Researcher: A phenylalanine, flanked by a methionine and a proline, sits in a loop of our target, adenosylcobinamide kinase from Oscillospiraceae.

The target sequence is: MTVFITGGCKNGKSTFALQCALSLSERRPRYYVATMEPPCDADELERIRIHRAARAGKGFVTLEQGRNLPVCLEQADHSGVFLLDSVTALLANEMFPTNAQPDETATERIAADLGTFLGAVEHAVVVSDYLYGDGIAYDPVTERYRRGLAYLDRFLAERCDCVVEICLGRPVAHKGRLPALEGKT

The starting minibinder, 91 residues long, is: SGKRFAEALREFVEKEAEKIVKKFELSEEKQKKLKEFIENFIKNWGEFLKKKAKEEGGDDDESLIETLEEYAPLIKWVFTWQAINFLEKLQ

The predicted pose of the binder on its target:
């Protein structure tokens, strides 16, 4: 089963995604694909540290994969559950490499990589969020990156079994049913 | 000749780096490593901005600085994210 989760920053997406991955995995191997989330502010960095510790305590094996997503599958059991958090970070990594100029062809490459990843694994929870800074809401250059992310969101919404948006901290199913977490505290 | 652009880009990035140094109280060792990261960041984004300005027909300092100002919100966001990721990997 594949689940795509979207929504804004600091709205409970990561917590909901973890709960989905735990529910799907039961006794299966659990993988966290670490792509490094874009920071919203300095408090977000502390939350990232807390979430990493919590996932390790829940038996997740971390796959460090900031780029070339399918490579993470070479050392993993494809019958396990994969938590990919996030596509936003993956696009930023591929589009804005640290050792080269920005790569405006990254969107198409990541779409192909996501197709390969989703086709190879039995269970995945995939997270995307909106990019925002502390700056101006209207920025033509940022629109190119946002269009790339919007394309990937549509690609995932079409291919995943379930699509959930986190609105004001609450899950809203747009495709399929909410995962079997509704009774859990 | 691009000299004023290069200085403007460096000043912008170094100003953002100082915010990170203060916020996370970076050690002198991490500050030195961050400076190395900054040099590579300025190089790659400098070439990208020159390419973008040229696409709009400009290659003088005025056109390059205008392009920097257009990209500034994105550069700030990408720099902040990449710098924090880089520093965290040093742990």

Modeller: Every structure and binding effect here is computed, and none is measured. Each round is compared with the parent, the best design up to that point.

Researcher: Does the binder with Asn44→Val, Glu70→Val and Tyr71→Trp hold the target more tightly?

Modeller: Seemingly not; its predicted grip loosens. The changes make helices 2 and 3 more hydrophobic, but neither this variant nor the start can be placed reliably on the target, so contacts cannot explain the result. The start remains the parent.

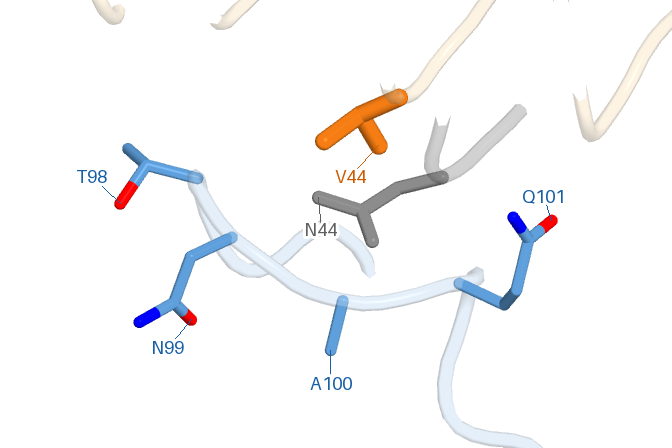
Asn44→Val near target Thr98, Asn99, Ala100 and Gln101, with the old side chain gray, the new one orange and target residues blue. Each close-up shows one of several predicted models, with close polar atoms joined by dashes; the text follows the consensus of the predictions, so the two can differ.

Researcher: Would Trp81→Arg, Gln82→Asn and Ile84→Arg hurt the binder's grip?

Modeller: No, they should improve it greatly, and a well-defined complex appears. From helix 3, Arg81 hydrogen-bonds to target Asn93 and lies against target Pro38 and Ala92. Binder Asn82 hydrogen-bonds to the backbone of target Phe96, that loop phenylalanine, while binder Arg84 rests on target Pro38. Arginine plausibly suits this mixed surface because its long stem can pack while its tip makes polar bonds. The changes share the credit, and all carry forward.

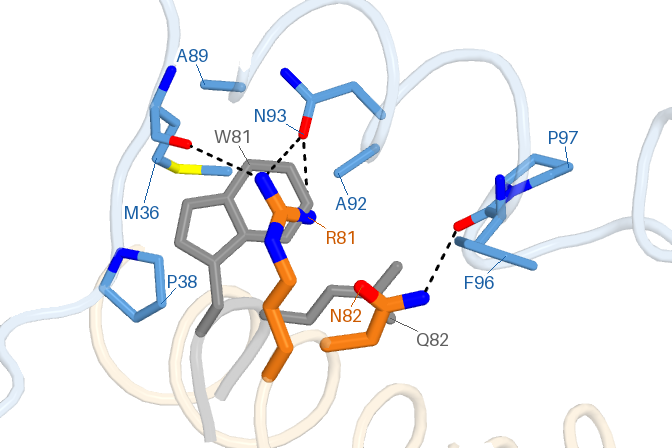
Trp81→Arg and Gln82→Asn with target Pro38, Ala92, Asn93 and Phe96.

Researcher: Which way do Phe48→Trp, Tyr71→Phe and Val78→Gly shift affinity?

Modeller: Sharply downward, by prediction, and the binder's placement becomes uncertain. In the parent, Phe48 on helix 2 meets target Gln101 and Pro102, Val78 meets target Phe96, and Tyr71 has no lasting contact. Glycine removes the valine's packing surface and tends to destabilize helices, making it a suspect, though it is not tested alone. The parent stays.

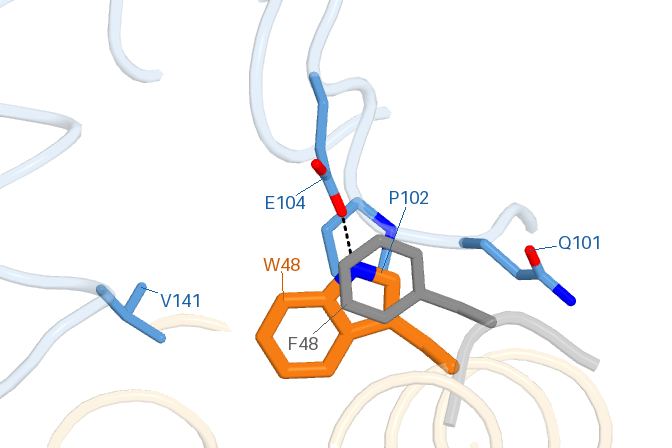
Phe48→Trp with target Gln101, Pro102, Glu104 and Val141.

Researcher: Is Asn85→Met harmful or helpful to the complex?

Modeller: Helpful, as modelled. On helix 3, Asn85 touches target Met36 and Pro38, whereas Met85 touches only the proline. Elsewhere, binder Trp77 gains contact with target Ile136, and binder Glu47 stops packing against target Gln101. A flexible, nonpolar side chain may suit this greasy patch better than an amide, which is costly to bury without a hydrogen-bond partner. Met85 is kept.

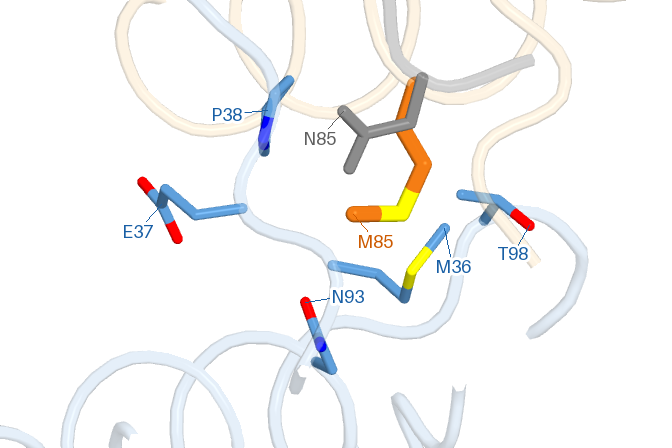
Asn85→Met with target Met36, Pro38 and Thr98.

Researcher: Does the variant with Phe48→Trp and Leu74→Ser hold on more tightly?

Modeller: Seemingly yes; predicted binding improves. Binder Trp48 keeps the contacts with target Gln101 and Pro102, and its larger ring also reaches target Val141. On helix 3, Ser74 gives up the leucine's contact with target Phe96, stays against Val141, and hydrogen-bonds to target Asp139 through both side chain and backbone. Binder Tyr71 now meets target Pro140. On helix 1, Phe24 settles against target Cys40, and Lys23 bonds to that cysteine's backbone.

Both changes carry forward, with neither isolated. Since Trp48 is tolerated here, its earlier setback more likely comes from the accompanying changes.

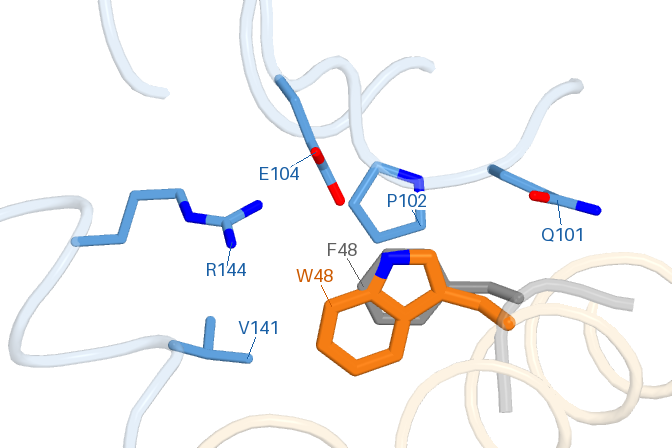
Phe48→Trp with target Gln101, Pro102, Val141 and Arg144.

Researcher: Would Phe37→His and Arg81→Glu hurt the grip?

Modeller: Yes, they are expected to weaken it severely, leaving no dependable binding mode. In the parent, Phe37 on helix 2 leans on target Thr98, and Arg81 by now adds a salt bridge with target Glu37 to its earlier contacts. Glutamate would put like charges together there, a plausible cause, although the histidine may contribute. Neither is kept.

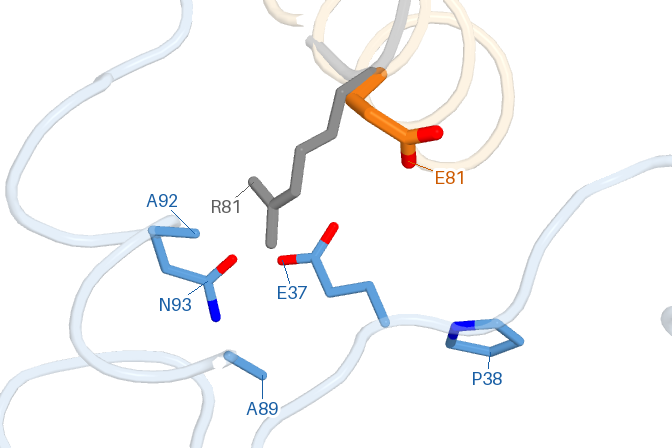
Arg81→Glu with target Glu37, Pro38, Ala92 and Asn93.

Researcher: Predict the direction of affinity with Glu47→Asn, Trp48→Tyr and Arg81→Ile.

Modeller: Downward; computed affinity drops steeply, and no clear complex emerges. Isoleucine cannot reproduce the arginine's bonds to target Glu37 and Asn93. On helix 2, the shorter Asn47 may miss the glutamate's hydrogen bond to target Gln101, and Tyr48 offers less ring surface than tryptophan. These effects cannot be separated, and the parent stands.

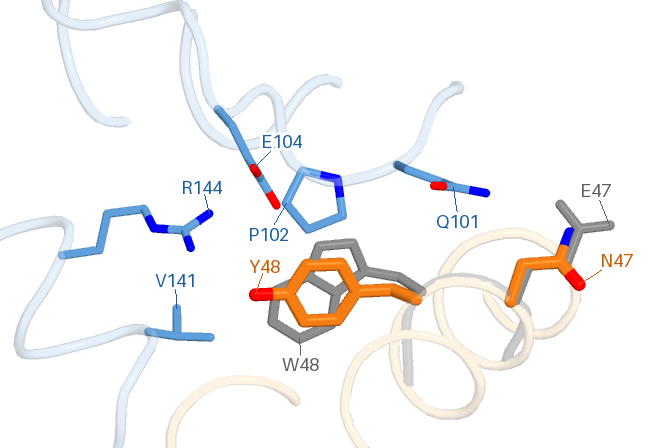
Trp48→Tyr and Glu47→Asn, laid onto the parent's pose, with target Gln101, Pro102 and Val141.

Researcher: Is Lys23→Met harmful or helpful?

Modeller: Very harmful, in the prediction. The parent's Lys23 hydrogen-bonds to the backbone of target Cys40, while methionine, similar in length but without the amino group, only grazes that residue. Binder Phe24 also loses target Cys40, and binder Arg84 and Leu90 lose their packing against target Pro39 and Pro38, respectively. This single change suggests that lysine's charged tip helps seat the binder along that loop. Lys23 stays.

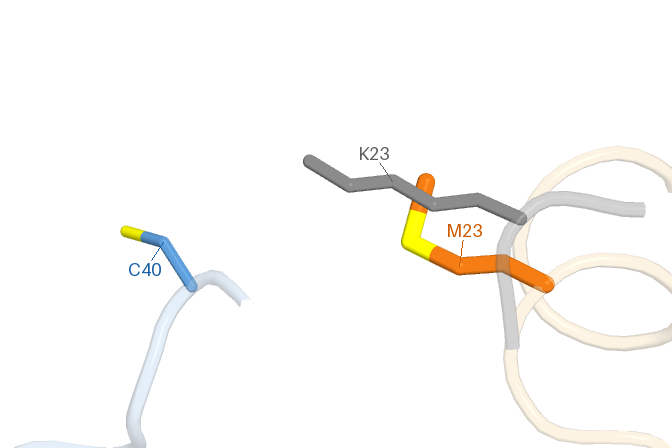
Lys23→Met beside target Cys40.

Researcher: Do Trp77→Tyr and Met85→Pro give a tighter hold?

Modeller: Seemingly not; the modelled grip loosens greatly. Binder Trp77 spans target Phe96 and Tyr145, but tyrosine reaches only Phe96. Binder Pro85 loses the methionine's contact with target Pro38 and, lacking a backbone amide hydrogen, may distort helix 3.

New polar contacts appear, including a salt bridge from binder Arg84 to target Glu44. They apparently fail to offset the losses, which extend to the bond from binder Lys23 to target Cys40 and the backbone bond from binder Ser74 to target Asp139. Both changes are dropped.

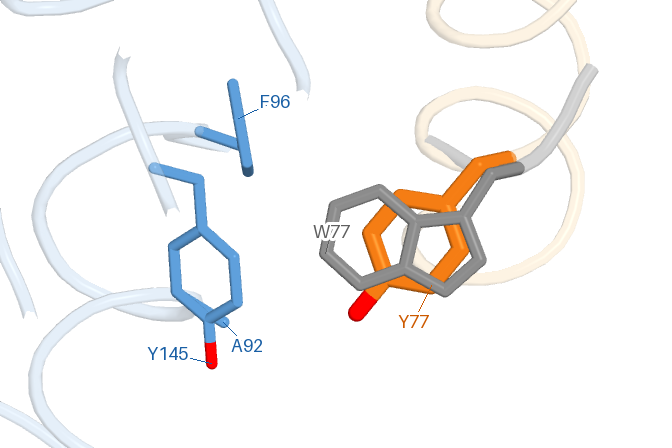
Trp77→Tyr with target Ala92, Phe96 and Tyr145.

Researcher: Would Arg81→Asn and Arg84→Ile hurt binding?

Modeller: Yes, predicted binding is far weaker, and the binder finds no settled position. The parent's Arg84 runs along target Pro38, Pro39 and Cys40 and hydrogen-bonds to the Pro39 backbone, which an isoleucine side chain cannot do. Binder Asn81 is polar, but short and uncharged, so it cannot replace the salt bridge to target Glu37. Either loss could matter, and both arginines remain.

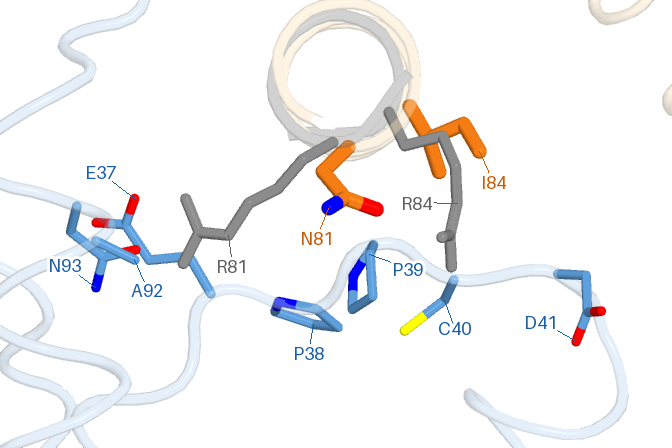
Arg81→Asn and Arg84→Ile with target Glu37, Pro38, Pro39 and Asn93.

Researcher: In which direction do Arg81→Tyr and Met85→Leu move affinity?

Modeller: Far downward, as computed, with no trustworthy arrangement to inspect. Tyrosine offers bulk and a hydroxyl but no positive charge for target Glu37. Leucine stays nonpolar, though its branched shape may fit target Pro38 differently from methionine. Earlier rounds make the lost arginine the likelier cause. The parent is unchanged.

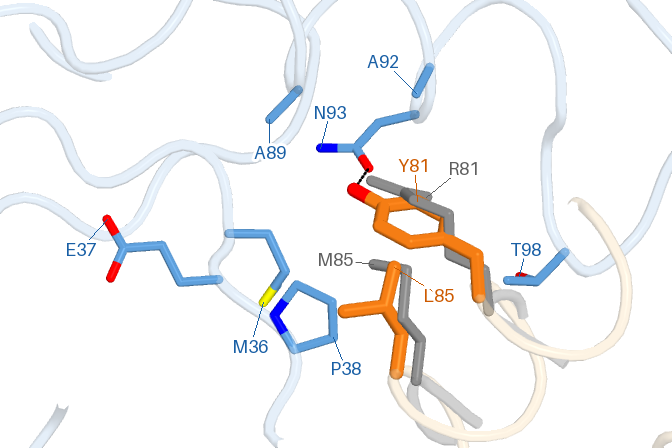
Arg81→Tyr and Met85→Leu with target Met36, Glu37, Pro38 and Asn93.

Researcher: Are Glu47→Asp and Glu70→Pro harmful or helpful?

Modeller: Harmful, by prediction. Binder Asp47 keeps the charge but is a carbon shorter, and it merely brushes target Gln101 where glutamate makes a hydrogen bond. On helix 3, Glu70 rests against target Pro140, whereas Pro70 only skims target Asp139. Binder Phe24 and Leu90 also slip off target Cys40 and Pro38. Lost reach could explain the result at either position, and neither change is adopted.

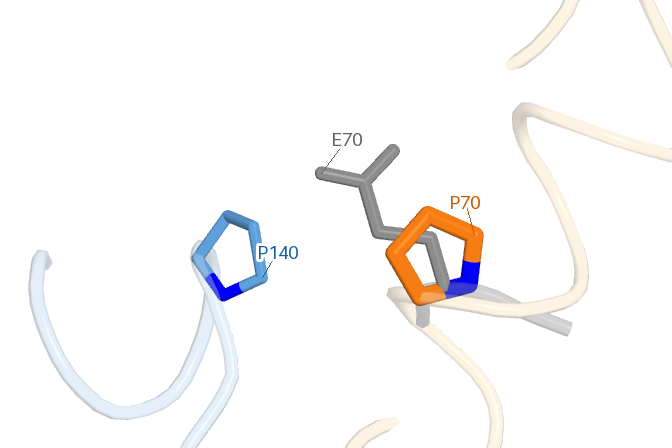
Glu70→Pro beside target Pro140.

Researcher: Does the variant with Val78→Tyr, Arg81→Asn and Arg84→Met hold on more tightly?

Modeller: Seemingly not; its expected grip is much looser and its position unresolved. It gives up the arginine tips that bond to target Glu37, Asn93 and Pro39, and a bulky tyrosine may crowd target Phe96 where valine fits. Both explanations are inferences from the parent, which stays.

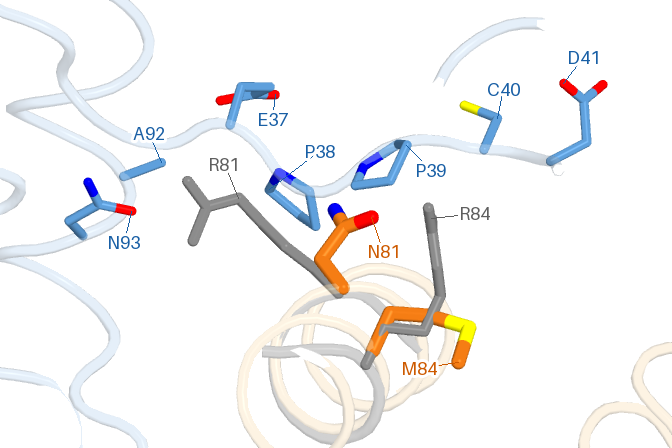
Arg81→Asn and Arg84→Met, laid onto the parent's pose, with target Glu37, Pro38, Pro39 and Asn93.

Researcher: Would Phe24→Trp, Arg81→Ile and Arg84→Ser hurt the grip?

Modeller: Yes, they should weaken it greatly, and no convincing complex forms. Binder Ile81 cannot pair with target Glu37, and Ser84 is probably too short to follow the target's proline loop. The effect of a larger ring beside target Cys40 is hidden among these losses. None carries forward.

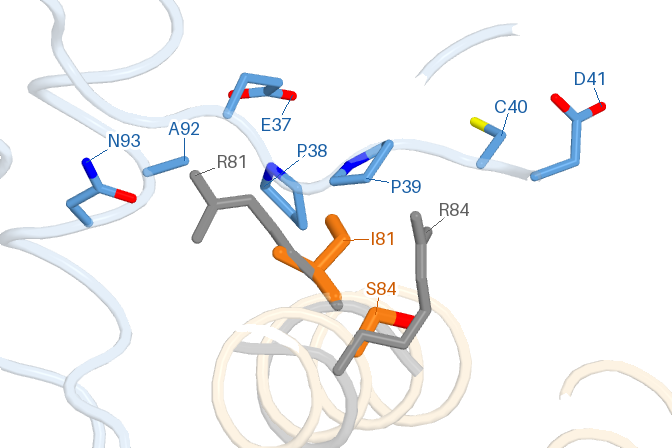
Arg81→Ile and Arg84→Ser, laid onto the parent's pose, with target Glu37, Pro38, Pro39 and Cys40.

Researcher: Predict how Ala6→Tyr and Glu88→Trp shift affinity.

Modeller: Upward; modelled affinity rises. Near the end of helix 3, Glu88 has no persistent contact, but Trp88 spreads over target Met36, Glu37, Pro38, Pro39, Leu45 and Ile48. Position 6, on helix 1, engages the target neither before nor after. Covering a largely nonpolar patch with the broad ring is therefore the likely explanation, though no variant isolates it.

Binder Met85 gains contact with target Met36, and binder Asn82 bonds to the backbone of target Pro97. Binder Leu90 leaves target Pro38, and binder Lys23 now rests on target Asp41. Both Lys23 and Arg84 lose their hydrogen bonds to the target backbone, so those particular bonds seem dispensable here. Both changes are kept.

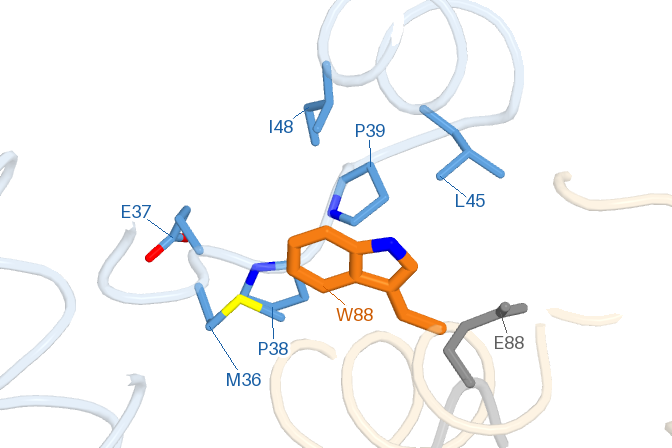
Glu88→Trp with target Met36, Pro38, Pro39, Leu45 and Ile48.

Researcher: Which design is best overall?

Modeller: The one combining Ala6→Tyr, Phe48→Trp, Leu74→Ser, Trp81→Arg, Gln82→Asn, Ile84→Arg, Asn85→Met and Glu88→Trp. It is predicted to bind far better than the start, with a confidently modelled interface.

Its sequence is: SGKRFYEALREFVEKEAEKIVKKFELSEEKQKKLKEFIENFIKNWGEWLKKKAKEEGGDDDESLIETLEEYAPSIKWVFTRNARMFLWKLQ

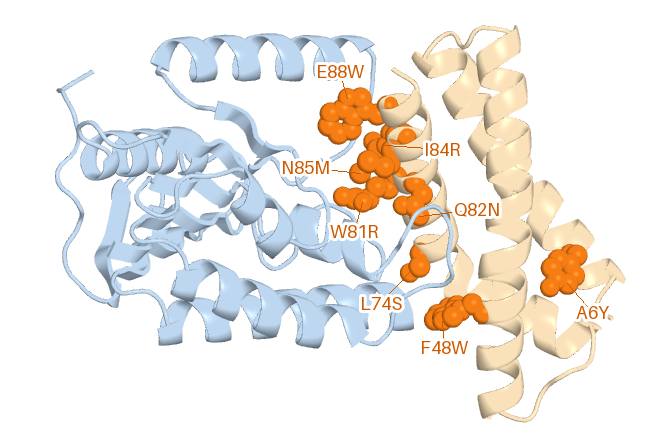
The whole final complex, with the target pale blue, the binder pale orange and side chains that differ from the start as orange spheres.

Researcher: What does this target want from a binder?

Modeller: The predictions favor an interface carried by helix 3. Toward the target loop around Pro38, they favor arginine at binder position 81, pairing with target Glu37 and Asn93, another arginine at 84, and nonpolar bulk from Met85 and Trp88. Around target Phe96, they favor binder Trp77 and Val78 for packing and Asn82 for backbone bonding, with a small, polar Ser74 facing target Asp139. Support comes from binder Trp48 and Glu47 near target Gln101, and from binder Lys23 beside target Asp41.

They argue against methionine at 23 and against replacing Arg81: every variant that loses it fares far worse, although other changes always accompany the loss. With the same caveat, they discourage introducing glycine or proline into helix 3 and shortening the polar side chains that reach the target's loops.